The starting design was a nanobody of 125 residues, directed at a PAS domain-containing protein from Denitrobaculum tricleocarpae. Every structure, contact and ranking described here was computed, the designs being judged on their modelled interfaces; none was measured, and whether any of them binds is unknown. Residues are numbered sequentially along each chain as shown.

Target sequence: MSDSASWDLADQIAKENFSQLNQLHIDNGVSPPKVVWQPRGRDLQHEQLQFLLAYWKNLSDGDGRVAADEIDPLNMWPALGFVILVDVVEGGEDFRVRVYGSAIAQSVDVDVTGKLISETPWQGVVMDFFYAVYRAVLIRPEPLYTEHEPPADVGVKLWHRLMLPLGGADGKICRVLVGNVPGEWRKPVKDGED

Starting design: QVQLVESGGGSVQAGGSLRLSCAASGSLSDLGILGWFRQAPGKEREGVAALFNSGGPTYYADSVKGRFTVSLDNAKNTVYLQMNSLKPEDTALYYCAAQLPRGRRSGSGGNWDYWGQGTQVTVSA

This is the structural model for those sequences.
Amino acid sequence: MSDSASWDLADQIAKENFSQLNQLHIDNGVSPPKVVWQPRGRDLQHEQLQFLLAYWKNLSDGDGRVAADEIDPLNMWPALGFVILVDVVEGGEDFRVRVYGSAIAQSVDVDVTGKLISETPWQGVVMDFFYAVYRAVLIRPEPLYTEHEPPADVGVKLWHRLMLPLGGADGKICRVLVGNVPGEWRKPVKDGED
Amino acid sequence: QVQLVESGGGSVQAGGSLRLSCAASGSLSDLGILGWFRQAPGKEREGVAALFNSGGPTYYADSVKGRFTVSLDNAKNTVYLQMNSLKPEDTALYYCAAQLPRGRRSGSGGNWDYWGQGTQVTVSA
Repeated sequence: MSDSASWDLADQIAKENFSQLNQLHIDNGVSPPKVVWQPRGRDLQHEQLQFLLAYWKNLSDGDGRVAADEIDPLNMWPALGFVILVDVVEGGEDFRVRVYGSAIAQSVDVDVTGKLISETPWQGVVMDFFYAVYRAVLIRPEPLYTEHEPPADVGVKLWHRLMLPLGGADGKICRVLVGNVPGEWRKPVKDGED
Repeated sequence: QVQLVESGGGSVQAGGSLRLSCAASGSLSDLGILGWFRQAPGKEREGVAALFNSGGPTYYADSVKGRFTVSLDNAKNTVYLQMNSLKPEDTALYYCAAQLPRGRRSGSGGNWDYWGQGTQVTVSA
């Protein structure tokens, strides 16, 4: 997907128009993602995500702004291992993984800490999805909840993901706090049953 | 400024129960997150249980789920930790802690703002 097409998709997501996002997934043989702006705590199935949302809101200034320097992963222990911290690079042209939770790394059998999203081993529609939703959070700096299907070679069938914007000194979003929990696992494929 | 004072620690045999109390000298309504931590000898401090003053669900470390219960009594300005089915591995110094909401913070990043002195829990085999 071109950069201009990705930014157009992000703008549509920010406006709660999901038709093109859904069609992109259908065209690639993947179930459309669930996308929910401003989820409530009870809308989240996993206690790790419920904690992260409450923690983020506890730090907000009433206008829904949370400064990046107020976040320390060690103080988010109920969700430890399921947290990703992502730096915004060059205004959202790319994103760098600053922290990659150990439970997530075990689930996908790779640790991408320190890598740009463009440097990760993942391919296909999931990459278009990641860029579009990260960029949507830059356009609309509000909590965003998603459920999406990763590539078939990932052991996770469905990721439950919470994305929480973090502001820099200039008031622009410089980082995203992400909670990422397996909602469902794939069954192993036995030899000779394909 | 809030001071937190733990009590209720002691020695108990495995399978026993203890109830820890954390009395606050200031109003709990000024605090956002309340919780319990523990530190065993030679180990890093770890979170045990947490709740938000605004309500909602409680949170527990996997190692204590189903055995420990955190609760809040706003009228008594006290946070409790009920510890059941205690194991020797629960032996630690237990701390009460609190984190302010953003509008009342002194500028300490995501750190917990107030800590008690700790109360010792010892579980013998």

In the model, the nanobody sat on a patch of target helices and neighbouring loops. From CDR1, Ile33 packed on the target's Tyr55 and Asn58. From CDR2, Phe52 packed on Phe51, Ala54 and Tyr55, Tyr59 on Glu47, Phe51 and Pro78, and Ala50 on Trp77, a residue also covered by framework Phe37. Framework Lys65 formed a salt bridge with the target's Glu47, while the binder's Asp62 placed a like charge close to that same glutamate. CDR3 supplied the polar contacts: Arg102 paired backbone to backbone with the target's Asn58 and formed a salt bridge with Glu70, as did Arg105; Gly110 hydrogen-bonded through its backbone to Glu70 and Asn75; and Trp112 packed on Asn75. Each trial below began from the working design, meaning the best found up to that point.

The first trial made two changes in CDR3: arginine in place of Gly109 and proline in place of Gly110. Gly109 had only grazed the target's Asp69 and Glu70, whereas Gly110 held the backbone hydrogen bonds to Glu70 and Asn75. The pair ranked worse, so the working design stayed as it was. Neither new residue was placed with confidence. Arginine's charge could in principle have suited the two acids, but proline is much stiffer than glycine and may have disturbed the backbone pairing. The trial cannot separate the two effects.

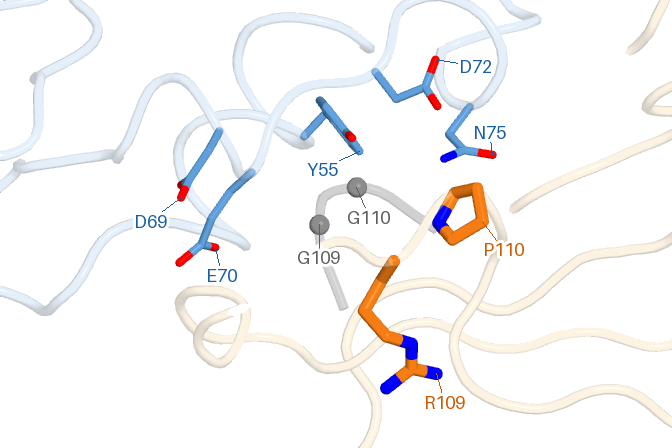
Arginine in place of Gly109 and proline in place of Gly110, with the variant laid onto the earlier design's pose; old side chains are gray, new ones orange, and the target's Tyr55, Asp69, Glu70, Asp72 and Asn75 blue. Only one of the repeated predictions is pictured each time, with dashes for its possible hydrogen bonds; the text counts only contacts that most of the models share.

The second trial put methionine in place of Gln99, a CDR3 residue that made slight contact with the target's Tyr55, Asn58 and Leu59. This version ranked better and became the working design. Met99 packed on Tyr55 and Asn75. The two side chains are similar in length, so the likely gain was in polarity: methionine can lie against an aromatic ring without burying an amide.

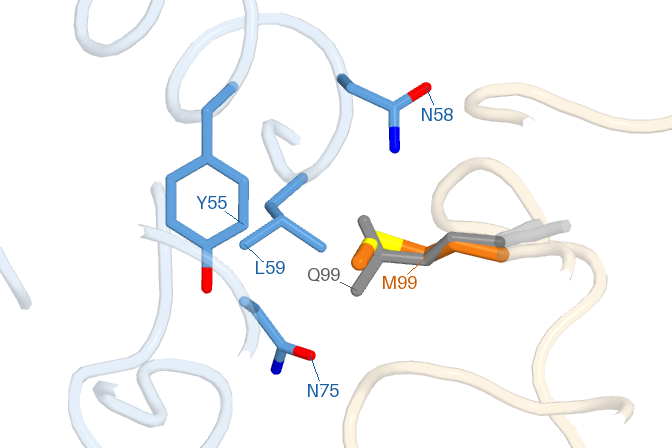
Methionine in place of Gln99, beside the target's Tyr55, Asn58, Leu59 and Asn75.

The third trial placed phenylalanine at CDR2 position 57, where Pro57 had lightly touched the target's Gln50. The result ranked about the same, and the change was not carried forward. Phe57 packed on Gln50 and Phe51, and the binder's Tyr59 gained packing on Trp77 and a side-chain hydrogen bond to the backbone of Pro78. Ala50, however, lost its packing on Trp77. The added aromatic surface may simply have been offset by that rearrangement.

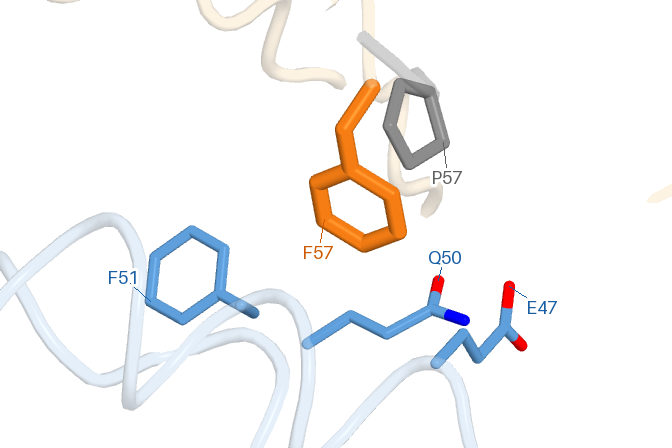
Phenylalanine in place of Pro57, near the target's Glu47, Gln50 and Phe51.

The fourth trial returned to position 99, with tryptophan in place of Met99, which was packing on the target's Tyr55 and Asn75. It ranked far worse, and methionine was kept. The model gave Trp99 no reliable placement. Tryptophan is nonpolar enough for the site but much bulkier and more rigid than methionine, so size is the probable difficulty.

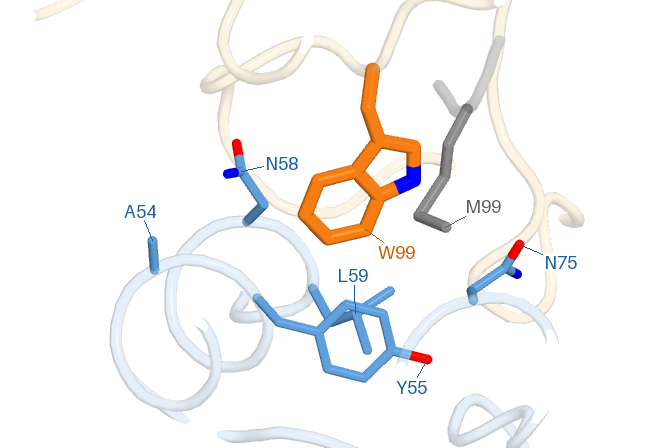
Tryptophan in place of Met99, with the target's Ala54, Tyr55, Asn58, Leu59 and Asn75.

The fifth trial tested methionine in place of Phe52, the CDR2 residue that packed on the target's Phe51, Ala54 and Tyr55. This ranked worse, and the phenylalanine stayed. Met52 kept only the packing on Ala54. It is nonpolar too, but it lacks the flat aromatic ring that probably suited the two aromatic residues on the target.

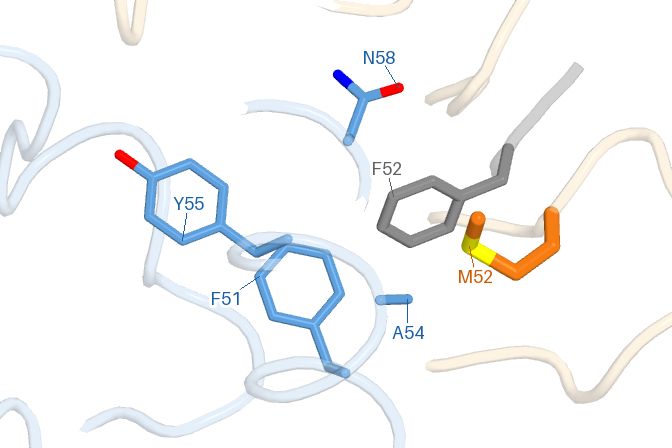
Methionine in place of Phe52, facing the target's Phe51, Ala54, Tyr55 and Asn58.

The sixth trial combined threonine in place of Asn53, in CDR2, with arginine in place of Asn111, in CDR3. Asn53 had no lasting contact with the target; Asn111 brushed Asp72 and Asn75. Together the changes ranked better and were carried forward. Thr53 still had no steady contact, and Arg111 touched Asn75 only lightly, while neighbouring Gly110 gained a backbone hydrogen bond to Tyr55. A positive charge near Asp72 is plausible chemistry, but no salt bridge was modelled, and the trial does not show which change mattered.

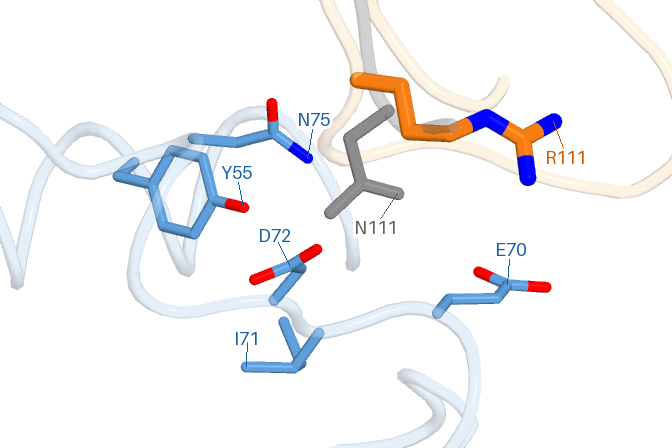
Arginine in place of Asn111, shown with the target's Tyr55, Glu70, Ile71, Asp72 and Asn75.

The seventh trial put histidine in place of Pro101, a CDR3 residue in marginal contact with the target's Asn58. It ranked better and became the working design. His101 touched Asn58 no more than the proline had; the recorded gain was elsewhere, where Arg111 now packed on Asn75. The direct contacts therefore do not explain the improvement, though release from proline's rigidity is one possibility.

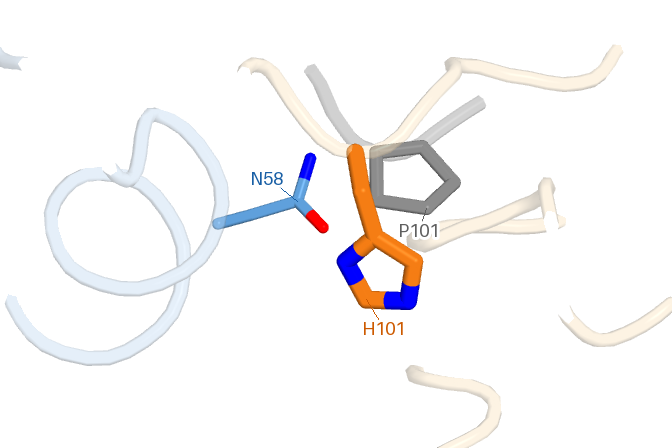
Histidine in place of Pro101, next to the target's Asn58.

The eighth trial paired phenylalanine in place of Pro57 with lysine in place of Arg102. In the working design, Pro57 still just reached the target's Gln50, and Arg102 kept its backbone pairing with Asn58 while packing on Asp61. The combination ranked far worse and was dropped. This happened although Phe57 packed on Gln50 and Phe51, Lys102 formed a salt bridge with Glu70, and Arg111 formed one with Asp72. The binder's Leu100 did lose its backbone hydrogen bond to Asn58, but that alone hardly accounts for so large a drop.

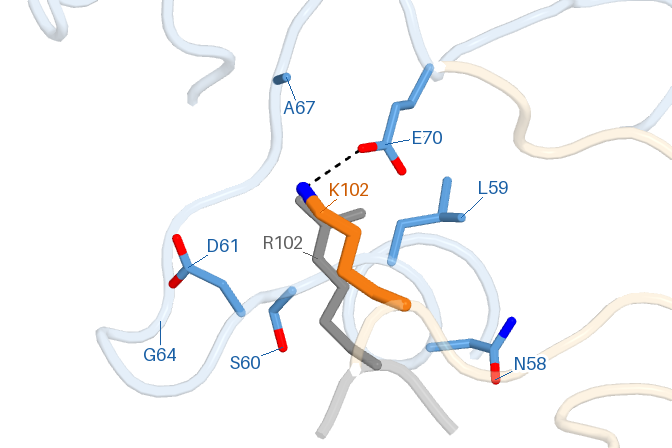
Lysine in place of Arg102, around the target's Asn58, Leu59, Ser60, Asp61, Gly64, Ala67 and Glu70.

The ninth trial used the same lysine in place of Arg102, this time with aspartate in place of Gly55 in CDR2. Gly55 had no steady target contact, and Arg102 made the contacts just described. The pair ranked worse, leaving the working design unchanged. Lys102 again reached Glu70 with a salt bridge, and Trp112 gained a side-chain hydrogen bond to the backbone of Asn75, while Asp55 found no partner. An extra negative charge may sit poorly opposite a target patch rich in acids, but the two changes were not separated.

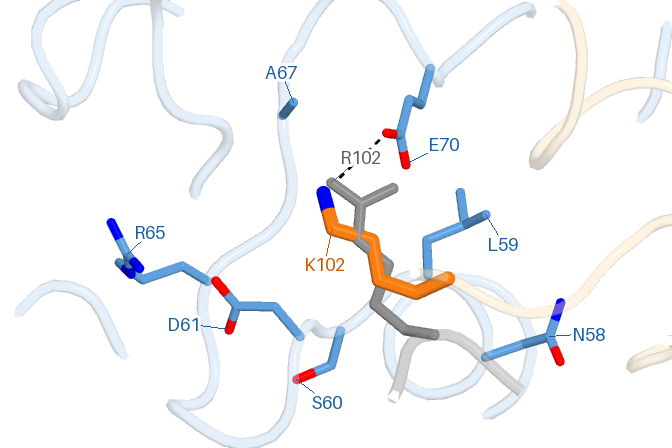
Lysine in place of Arg102, with the target's Asn58, Leu59, Ser60, Asp61, Arg65, Ala67 and Glu70.

The tenth trial joined phenylalanine in place of Leu31, in CDR1, to phenylalanine in place of Pro57. Leu31 had no steady contact with the target, and Pro57 only its light touch on Gln50. The double change ranked far worse and was not kept. Phe31 remained without a steady contact, Phe57 packed on Gln50 and Phe51 as before, and Arg111 lost its packing on Asn75. The new aromatic contact evidently did not compensate, though the pair leaves open which change did the harm.

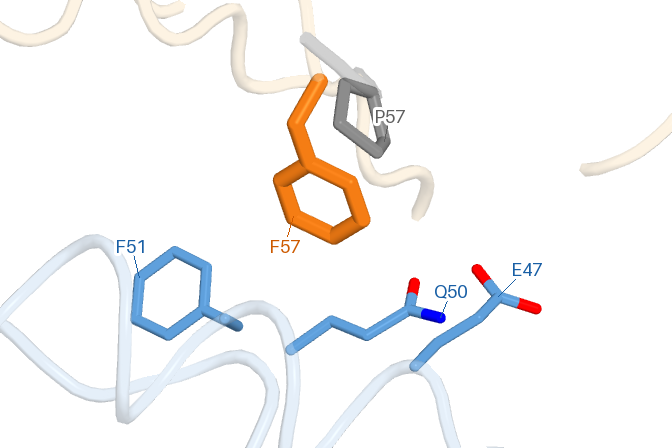
Phenylalanine in place of Pro57, by the target's Glu47, Gln50 and Phe51.

The eleventh trial made phenylalanine in place of Pro57 the only change, again starting from a proline that barely met the target's Gln50. It ranked far worse, in contrast to the near-neutral result in the earlier background, and proline was retained. Phe57 made its usual packing on Gln50 and Phe51, but Phe37 and Ala50 both lost their packing on Trp77. The larger side chain may have shifted the binder enough to cost more than it added.

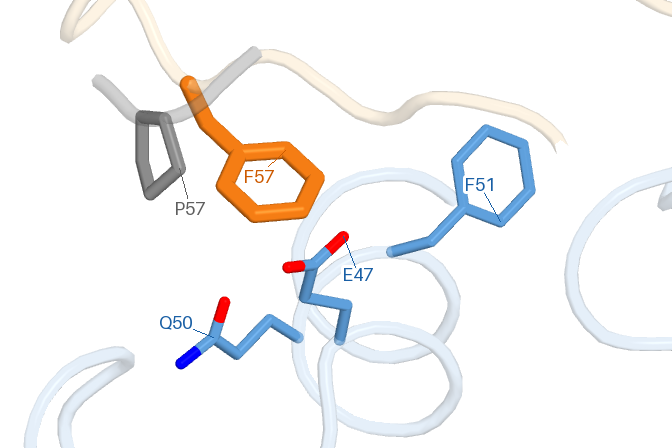
Phenylalanine in place of Pro57, with the old binder laid onto the new pose and the target's Glu47, Gln50 and Phe51 drawn.

The twelfth trial combined phenylalanine in place of Leu31, which lacked a steady target contact, with lysine in place of Arg102, which paired with the target's Asn58 and packed on Asp61. The outcome ranked about the same, so neither change was adopted. Phe31 still met nothing steadily. Lys102 kept the backbone pairing and packed on Leu59 and Ser60, without a salt bridge. Lysine preserves arginine's positive charge, which may be why the exchange was tolerated here.

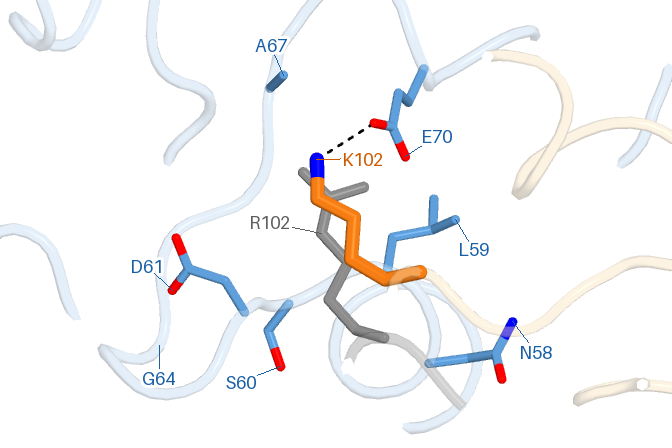
Lysine in place of Arg102, near the target's Asn58, Leu59, Ser60, Asp61, Gly64, Ala67 and Glu70.

The thirteenth trial put threonine in place of Met99, which now packed on the target's Tyr55. It ranked far worse, and methionine stayed. Thr99 had no dependable placement in the model. Being shorter and more polar, threonine probably could not replace methionine's nonpolar reach.

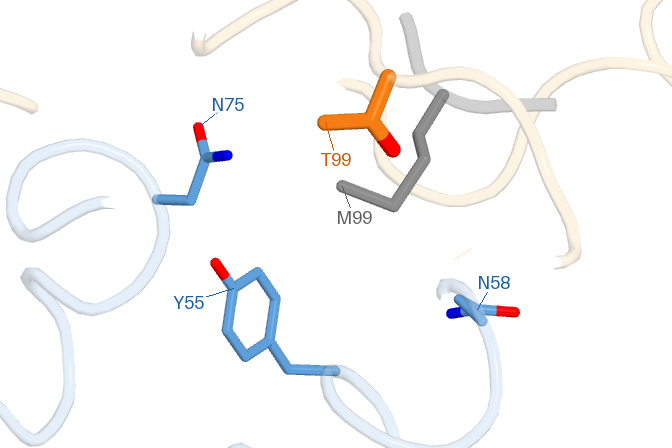
Threonine in place of Met99, beside the target's Tyr55, Asn58 and Asn75.

The fourteenth trial made two changes: valine in place of Phe52, which packed on the target's Phe51, Ala54 and Tyr55, and histidine in place of Arg102, which paired with Asn58 and packed on Asp61. Together they ranked worse and were set aside. Val52 kept only Ala54, while His102 retained the backbone pairing but packed on Leu59 instead of Asp61. Ile33 gained packing on Phe51. The loss of aromatic surface at position 52 is a likely contributor, but histidine's share is unknown.

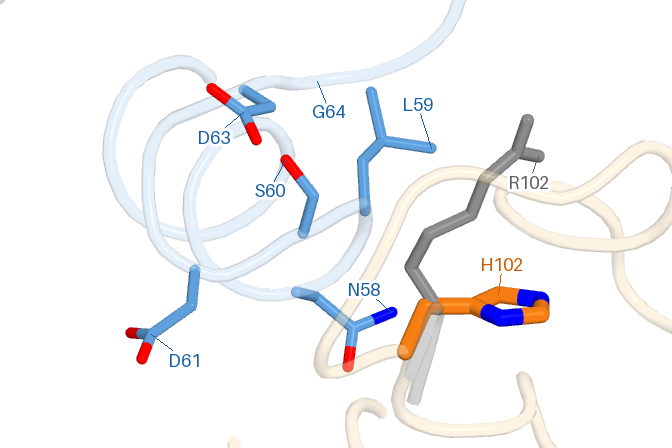
Histidine in place of Arg102, with the target's Asn58, Leu59, Ser60, Asp61, Asp63 and Gly64.

The fifteenth trial set valine in place of His101, which lightly touched the target's Asn58, and leucine in place of Arg102, with its Asn58 pairing and Asp61 packing. The pair ranked far worse, and the working design stood. Val101 still only skimmed Asn58; Leu102 kept the backbone pairing and packed on Leu59. Leucine removed a positive charge from an acidic neighbourhood, a plausible cost, although valine may also have contributed.

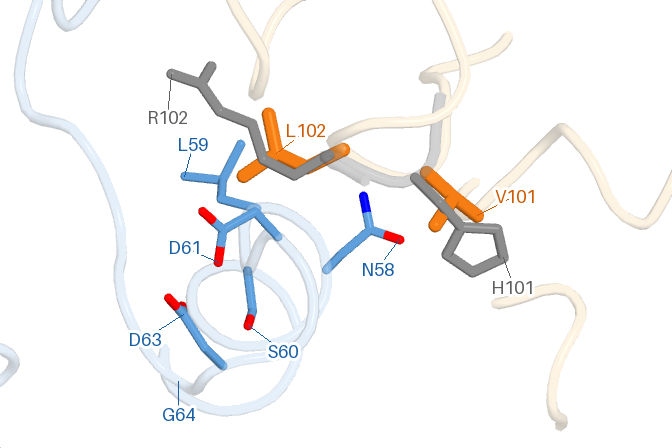
Valine in place of His101 and leucine in place of Arg102, around the target's Asn58, Leu59, Ser60, Asp61, Asp63 and Gly64.

The sixteenth trial put alanine in place of His101, whose contact with the target's Asn58 was slight. It ranked about the same, and histidine was kept. Ala101 touched Asn58 just as lightly. Arg102 gained a side-chain hydrogen bond to the backbone of Leu59, while Ile33 lost its packing on Asn58, Ala50 its packing on Trp77, and Gly110 its backbone hydrogen bond to Asn75. Since so small a residue served about equally well, histidine's own side chain is probably not essential.

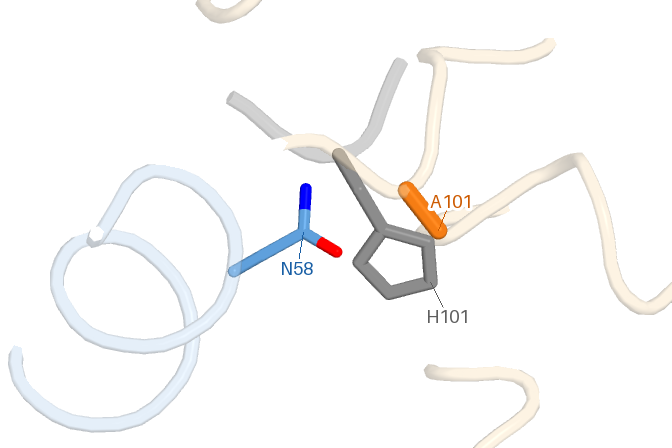
Alanine in place of His101, next to the target's Asn58.

The overall best was therefore the working design from the seventh trial, carrying Met99, Thr53, Arg111 and His101. It ranked far better than the starting design, and its interface was modelled with confidence.

Final design: QVQLVESGGGSVQAGGSLRLSCAASGSLSDLGILGWFRQAPGKEREGVAALFTSGGPTYYADSVKGRFTVSLDNAKNTVYLQMNSLKPEDTALYYCAAMLHRGRRSGSGGRWDYWGQGTQVTVSA

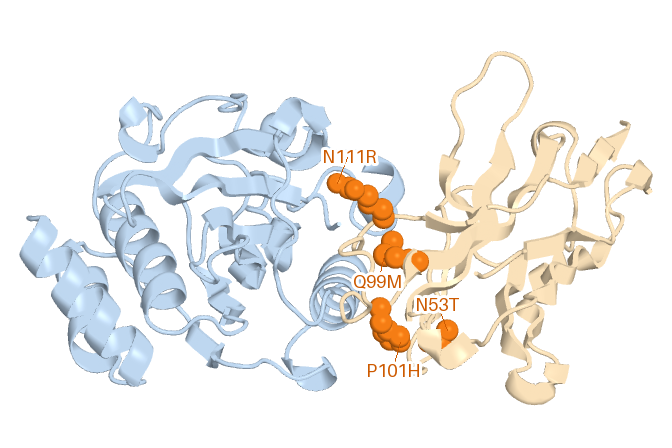
The whole final complex, with the target pale blue, the binder pale orange, and the side chains that differ from the start as orange spheres.

For this target, the predictions favored a nonpolar centre with a polar, mostly positive rim. Position 99 called for a flexible, medium-sized nonpolar side chain against the target's Tyr55: methionine ranked above glutamine, tryptophan and threonine. Position 52 favored phenylalanine against Phe51, Ala54 and Tyr55; methionine ranked worse alone, as did valine alongside another change. Around these, Ile33 packed on Asn58, Tyr59 on Glu47, Phe51 and Pro78, and Phe37 and Ala50 on Trp77, though none of these four was itself varied.

At the rim, the target's Glu47, Asp61, Glu70 and Asp72 made positive charge a sensible choice, as in Lys65's salt bridge with Glu47. At position 102, lysine was tolerated in one pairing, while histidine and leucine appeared only in pairs that ranked lower, so the preference for a positive side chain is suggestive. Arginine at 111 came in with threonine at 53, and their credit remains shared. At 101, histidine ranked above proline and alanine matched it, which points to relief from proline more than to a need for histidine.

The predictions advised against phenylalanine at 57 in the final background, despite the contacts it added. They also gave reason for caution over proline at 110 and aspartate at 55, each tested only in company. The broader lesson is that a new contact was no guarantee of a better rank: what it displaced elsewhere, and the background it entered, could matter as much.